# Substitutions in a nanobody designed against a Propionibacteriaceae methylase

Target, a methylase from Propionibacteriaceae (possibly a single domain of it): MSRIIAGRAGGQRLTTPPGRLTRPTTDRVREGVFSALAAWNGTANEVPEVQLAGQAFCDLFAGSGAVALEAASRGATTVVAVDRDRCACNVMKDNSRTTRLRIEVSSQTVTAFLAQNHRVFDVVWFDPPYDLAADDMDSLILTACDGALAHNGLLVVERSRRSRDPRFPDGYESWNSRYGETVVYYAQRTGEPEVDAGREQQ

Starting nanobody (VHH), numbered sequentially along the chain: QVQLVESGGGLVQPGRSLRLSCAASGYISGGYIMAWYRQAPGKQRELVASILVGGLLYYADSVKGRFTISRDNGKNTVYLQMNSLKPEDTAVYYCNVRTRDYWGQGTQVTVSS

The predicted pose of the binder on its target:
């Protein structure tokens, strides 16, 4: 069983889907990532309830919704959680009701969601199953970056330390943090270097 | 800018096949999502098939196993092979570059005896 760490619903417990064991994402990983998001937003000195205020957040492969609900608890204005598993989606809806945190649950594959999506998110969380084929993972990351991620948005990719590094589009910068067996990658668009952008005769 | 031109529609009997083409003119930078939509009379436009960035394919459940989307980068053309056509497939079919909001004018497909 997991819990919301901070924000409006901090400390409240979450149920997990009956046919699944607890995901390996720990409270430590979630706290580390949401602290990094607050720093990235420039809101680390605000109370947790507002650190994601004004942000649109998308949780791909959402599972029990722990990440999506954490974002909502920390003030994200729009939260969409995507999972193909009907049982997981029902658990997410129950957790949303119990915690009084609003999230939008989309019961479909991430492929179908991204194929149909017209919405843009400031933060996209991407935690694919370990058995997703590497080329499919690369295609989903590229597609999310093209169509779902805001121009100045942040992609967050959670992987096992045994997995190969994700590939990001040209023009992106990336970095990562390690939490035991989990590696979290962050990726965002770079602008043109100011020096190069200002030199037209070159 | 980019113009998309669909072709290959027509009237066919149930069980037959059609191949739709979408030729793009102009340049589309970066990776992009190509999609086929359809709109039947009195219905909302629906997504039929898509090629995602990097090549992963999506098909609506109603066409899975019967339709195949493909791309020929050398001809700057996207195709929709439609096999085992049913009267329910009757619609105007539109080609779209979804993340750039480019649309074609549509091509009519009518499946009727």
């Amino acid at each position: 069983m997991s819990r919301i760490i901070a924000g409006r619903a901090g400390g409240q417990r979450l149920t997990t889907p009956p046919g699944r064991l607890t995901r390996p994402t720990t409270d430590r990983v979630r706290e580390g990532v949401f602290s990094a998001l607050a720093a990235w937003n420039g809101t680390a000195n605000e109370v947790p309830e507002v650190q994601l205020a004004g942000q649109a957040f998308c949780d791909l492969f959402a599972g029990s919704g722990a990440v999506a609900l954490e974002a909502a608890s920390r003030g994200a204005t729009t939260v969409v959680a995507v999972d193909r598993d009907r049982c997981a989606c029902n658990v997410m809806k129950d957790n949303s009701r119990t915690t009084r945190l609003r999230i939008e649950v989309s019961s479909q594959t991430v492929t179908a969601f991204l194929a149909q999506n017209h919405r843009v998110f400031d933060v996209v969380w991407f935690d694919p199953p370990y058995d997703l084929a590497a080329d499919d993972m690369d295609s989903l990351i590229l597609t999310a970056c093209d169509g779902a991620l805001a121009h100045n948005g942040l992609l967050v990719v959670e992987r096992s330390r045994r997995s190969r590094d994700p590939r990001f589009p040209d023009g992106y910068e990336s970095w990562n943090s390690r939490y035991g067996e989990t590696v979290v990658y962050y990726a965002q668009r770079t602008g043109e270097p100011e020096v190069d952008a200002g030199r037209e005769q070159q | 800018q980019v113009q998309l031109v669909e072709s290959g529609g027509g009237l066919v009997q149930p069980g037959r096949s059609l191949r739709l083409s979408c030729a793009a003119s102009g340049y589309i930078s970066g990776g992009y999502i190509m999609a086929w939509y359809r709109q039947a009379p009195g219905k909302q436009r629906e997504l039929v098939a898509s090629i995602l960035v990097g090549g992963l394919l999506y098909y609506a459940d109603s066409v899975k196993g019967r339709f195949t989307i493909s791309r020929d980068n050398g001809k700057n053309t996207v195709y929709l092979q439609m096999n085992s056509l049913k009267p329910e497939d009757t619609a105007v079919y539109y080609c779209n570059v979804r993340t750039r909001d480019y649309w074609g004018q549509g091509t009519q497909v009518t499946v009727s005896s």

All structures and binding outcomes described here are computed predictions, not measurements.

Step 1. The L52I/R100N variant should, by prediction, bind far less tightly than its parent, the starting design. In the parent, L52 of CDR2 packs against the target's helical residues A115 and T143, while R100 of CDR3 has no consistent contact. The variant cannot be placed reliably on the target. Isoleucine branches closer to the backbone than leucine and may fit poorly, but the two substitutions cannot be separated here.

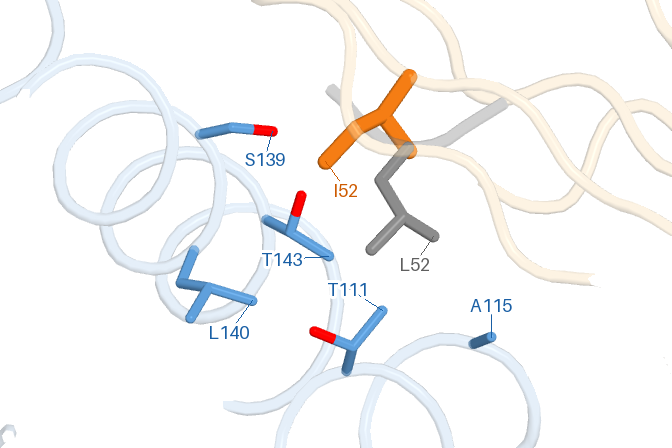
L52I laid onto the parent's pose near target T111, A115 and T143, with the old side chain in gray, the new one in orange and target residues in blue. These views use one predicted model apiece and draw its polar contacts as dashes; the text follows the consensus of the predictions, so the two can differ.

Step 2. Against the parent, R98N is predicted to make a better binder. R98 in CDR3 hydrogen-bonds to the backbone of target L114 and N117 and rests against H118, whereas N98 bonds to the backbone of A115. A compact, neutral amide may suit this helix end better than a long, charged side chain. R98N is carried forward.

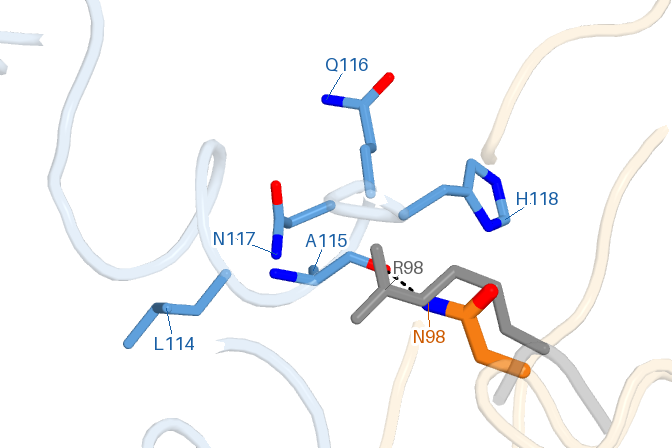
R98N with target L114, A115, N117 and H118.

Step 3. Applied to the new parent, T99Y disfavors binding in the model. T99 in CDR3 both hydrogen-bonds to and packs against target D146, and Y99 keeps only the hydrogen bond. The pose shifts, and the binder loses the bond from N98 to A115 and a salt bridge from R100 to D146. The ring appears hard to accommodate with its present neighbors, and the parent is retained.

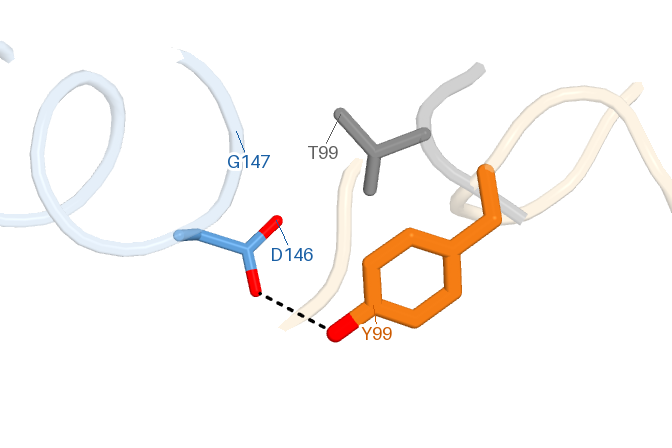
T99Y with target D146 and G147.

Step 4. Predicted binding strength for G30H/S50Q is far lower than for the parent. G30 in CDR1 only grazes target E194, and S50 in CDR2 only grazes A115. With larger residues at both positions, no dependable pose emerges. Crowding is plausible, though neither substitution can be singled out.

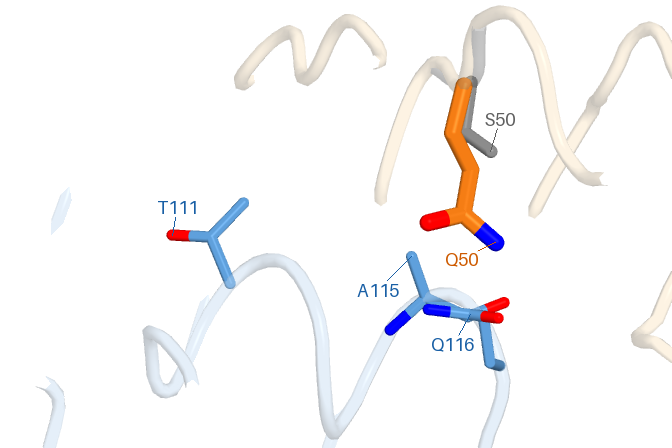
S50Q laid onto the parent's pose near target T111, A115 and Q116.

Step 5. The computed affinity of S29H/Y58K comes out far behind the parent's. S29 in CDR1 packs against target E194 and hydrogen-bonds to D196, while Y58 in CDR2 covers T111, A112 and A115. The variant has no well-defined placement. Histidine may be too large to reproduce serine's bonds, and lysine offers a charge instead of a ring to an uncharged patch, so either could be responsible.

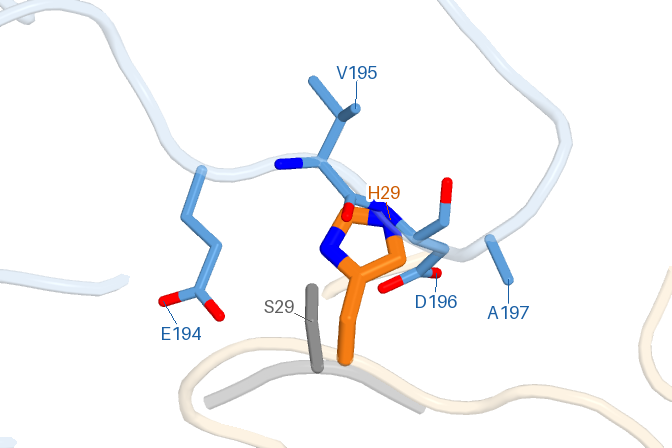
S29H laid onto the parent's pose near target E194, V195 and D196.

Step 6. For G31L, the prediction is that binding is down. This CDR1 position makes only marginal contact with target D146 before and after, so the contacts do not explain the decline. The loop may depend on glycine's backbone freedom. The parent is unchanged.

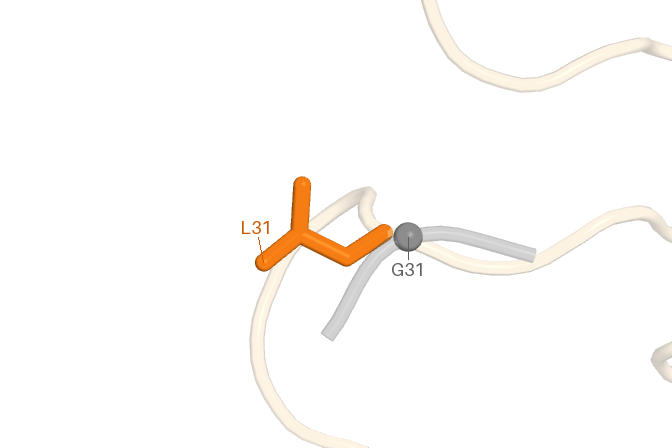
G31L, with no target residue close enough to be drawn.

Step 7. The G30R/L56E variant is expected to bind much less tightly than the parent. G30 has just its glancing contact with target E194, but L56 in CDR2 packs against T111 and L140 and makes a backbone hydrogen bond to S139. The model finds no convincing pose for the variant. Glutamate would bring a negative charge against L140 and near target D135 and D136, a likely penalty, although G30R may also contribute.

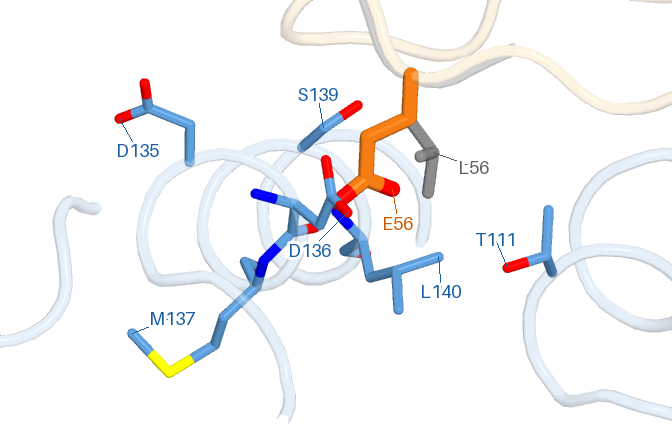
L56E laid onto the parent's pose near target T111, D135, D136 and L140.

Step 8. Relative to the parent, L52W/L56E is predicted to give a far poorer binder. The two leucines supply packing against target A115, T143, T111 and L140, and without them the binding mode is uncertain. Tryptophan may overfill the space at position 52, but L56E, shared with step 7, could account for the result alone.

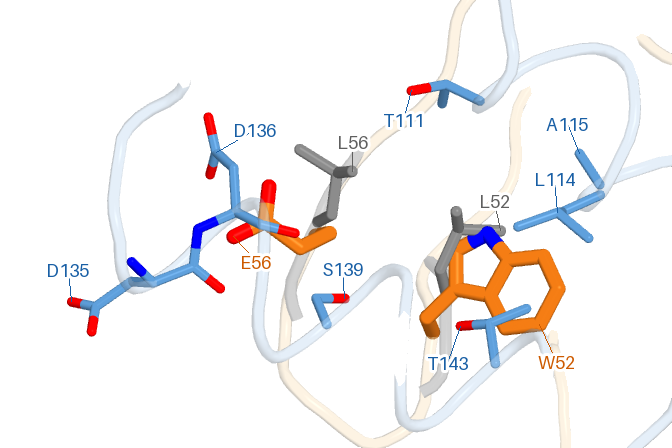
L52W and L56E laid onto the parent's pose near target T111, A115, D136 and T143.

Step 9. Applied alone, L52F strongly disfavors predicted binding. The packing of L52 against target A115 and T143 gives way to a complex with no reliable pose. Phenylalanine is also hydrophobic, so the difficulty is probably the size and shape of its rigid ring.

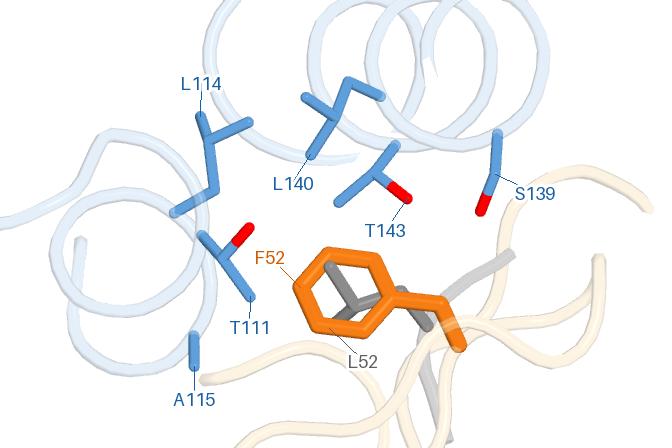
L52F with target T111, A115, L140 and T143.

Step 10. Modelled binding strength for Y58L is far below the parent's. Y58 lies across target T111, A112 and A115, and the leucine variant cannot be positioned with confidence. Together with step 5, this suggests that these small helical side chains need tyrosine's broad face, its hydroxyl, or both.

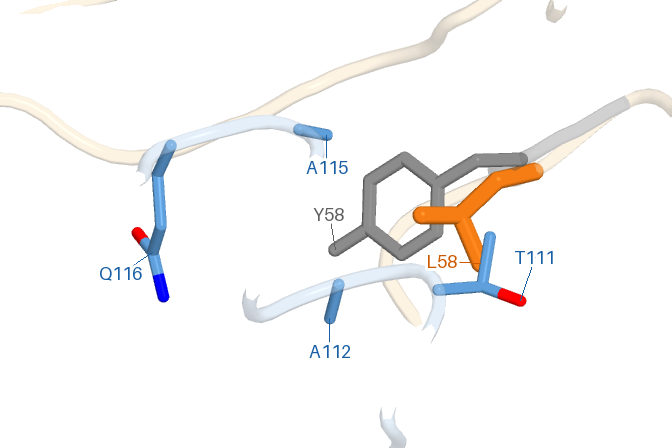
Y58L with target T111, A112, A115 and Q116.

Step 11. The predicted affinity of Y32H/T99Y, set against the parent, comes out ahead. Y32 in CDR1 scarcely reaches target D146, whereas H32 packs against it and forms a hydrogen bond. Position 99 does the reverse, with tyrosine only brushing the aspartate that threonine held. Elsewhere, binder I33 gains a backbone hydrogen bond to D146, framework Y37 bonds to target H118, and L56 packs against S139.

As in step 3, the N98 bond to A115 and the R100 salt bridge to D146 are lost. The two variants differ only by Y32H, so histidine makes the difference when Y99 is present, probably by taking over as a partner for the carboxylate. Both substitutions are carried forward.

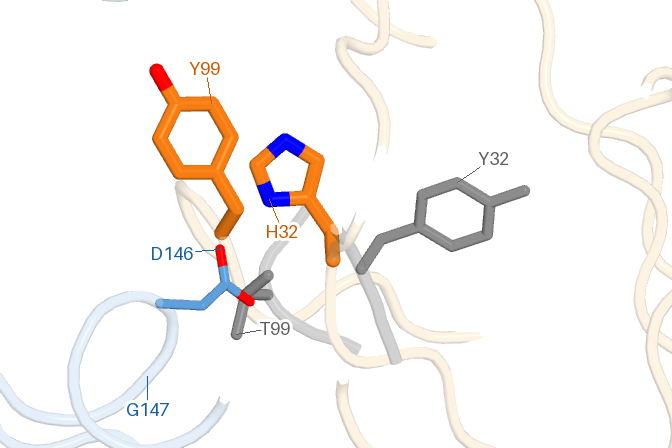
Y32H and T99Y with target D146 and G147.

Step 12. For L52N, the computed result is that binding is sharply down. L52 still packs against target A115 and T143 in the new parent, but the variant has no trustworthy pose. Asparagine resembles leucine in outline, and its polar amide presumably cannot replace the nonpolar contact.

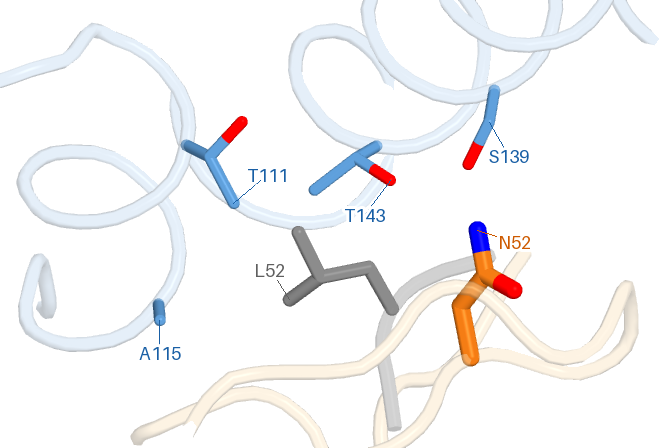
L52N laid onto the parent's pose near target T111, A115, S139 and T143.

Step 13. The L52V variant should also bind far less tightly than the parent, according to the model, and its placement is again unresolved. Valine is nonpolar but may be too short to span target A115 and T143. With both larger and smaller residues disfavored, the site seems to require leucine's particular shape.

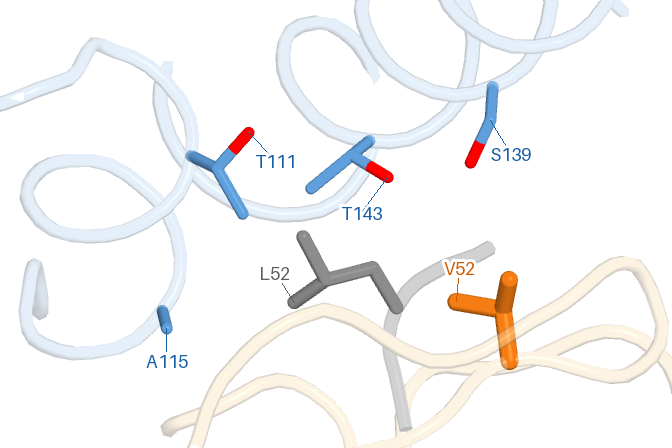
L52V laid onto the parent's pose near target T111, A115, S139 and T143.

Step 14. Against the parent, G55N is predicted to leave the nanobody a better binder. G55 in CDR2 skims target S139, N55 has no persistent contact, and binder V53 loses its backbone hydrogen bond to S139. These changes do not explain the gain, which may arise from the conformation of the loop. G55N joins the parent.

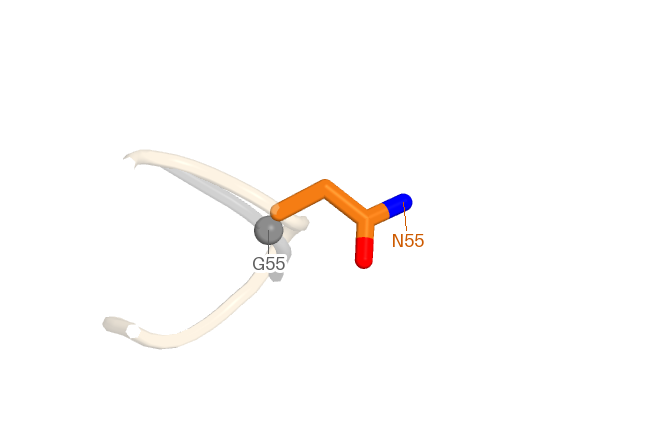
G55N, with no target residue close enough to be drawn.

Step 15. Applied together, I28L and R100Y favor binding in the model. Position 28 in CDR1 has no stable target contact with either side chain. R100, which now packs against target D196 and forms a salt bridge with it, becomes a tyrosine lying against D196 and A197. Binder Y99 gains packing against D146, while D101 loses a hydrogen bond to target H118. Broader packing on the target loop may outweigh the lost charge pair, but a contribution from I28L cannot be excluded. Both are carried forward.

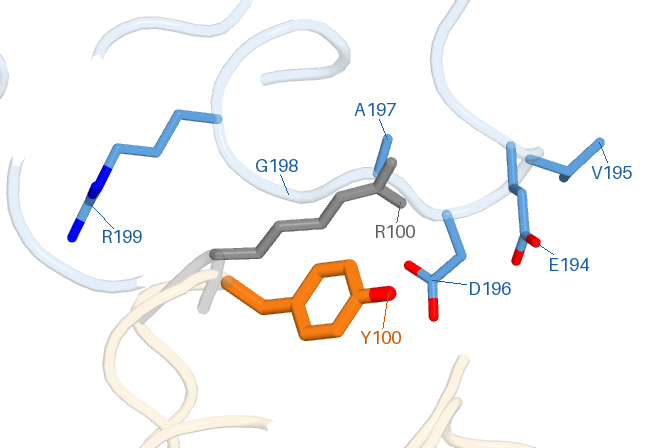
R100Y with target E194, D196, A197 and R199.

Step 16. Predicted binding strength for L52V/L56I is much lower than for the parent. L52 packs against target A115 and T143, and L56 against S139 and L140, whereas the variant adopts no credible pose. L52V alone had a similar effect in step 13, so little can be concluded about L56I.

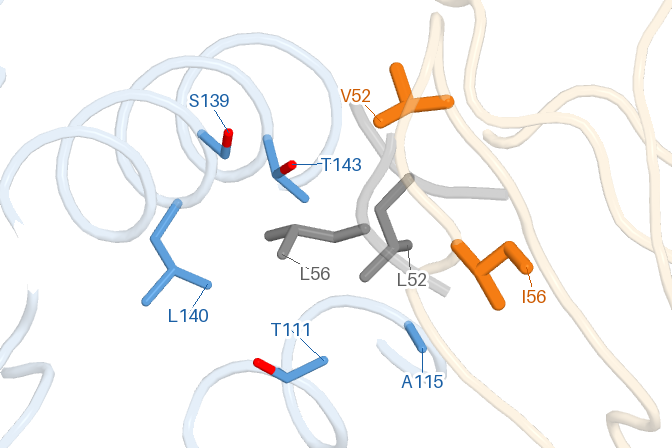
L52V and L56I laid onto the parent's pose near target A115, S139, L140 and T143.

The best design overall is the step 15 variant, carrying I28L, Y32H, G55N, R98N, T99Y and R100Y. It has a confidently modelled interface and is predicted to bind far better than the starting nanobody.

Final sequence: QVQLVESGGGLVQPGRSLRLSCAASGYLSGGHIMAWYRQAPGKQRELVASILVGNLLYYADSVKGRFTISRDNGKNTVYLQMNSLKPEDTAVYYCNVNYYDYWGQGTQVTVSS

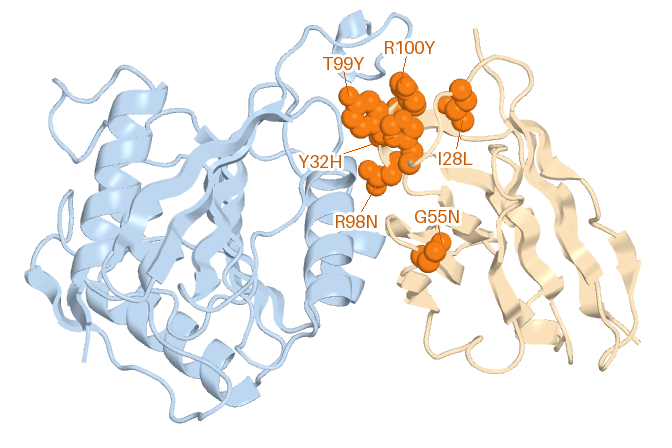
The final complex, with the target in pale blue, the binder in pale orange and the side chains that differ from the start as orange spheres.

On this target, the predictions favor a closely fitted, largely nonpolar CDR2 against the helical surface. Binder L52 sits on A115 and T143, and Y58 covers A112 and A115 while hydrogen-bonding to Q116. Both are best kept, since even single hydrophobic replacements are strongly disfavored. Binder L56 packs against S139 and L140 and is also worth retaining, although it is never changed alone. Binder I33, V53 and framework L47 extend the packing, and the backbones of V53 and G54 bond to target T143 and S139.

Around this core, the predictions favor hydrogen-bonding and aromatic side chains. Target D146 is engaged by H32, the I33 backbone and Y99, with tyrosine at 99 favored only alongside H32. Asparagine is preferred to arginine at 98, where it finally bonds to the backbone of target N117, and framework Y37 bonds to H118. Y100, introduced with L28, rests against target D196 and A197, and N55 is favored without a lasting contact. The changes to avoid are replacing L52 or Y58, putting leucine at 31 and, on the weaker evidence of paired substitutions, placing a negative charge at 56 or bulky residues at 29, 30 or 50.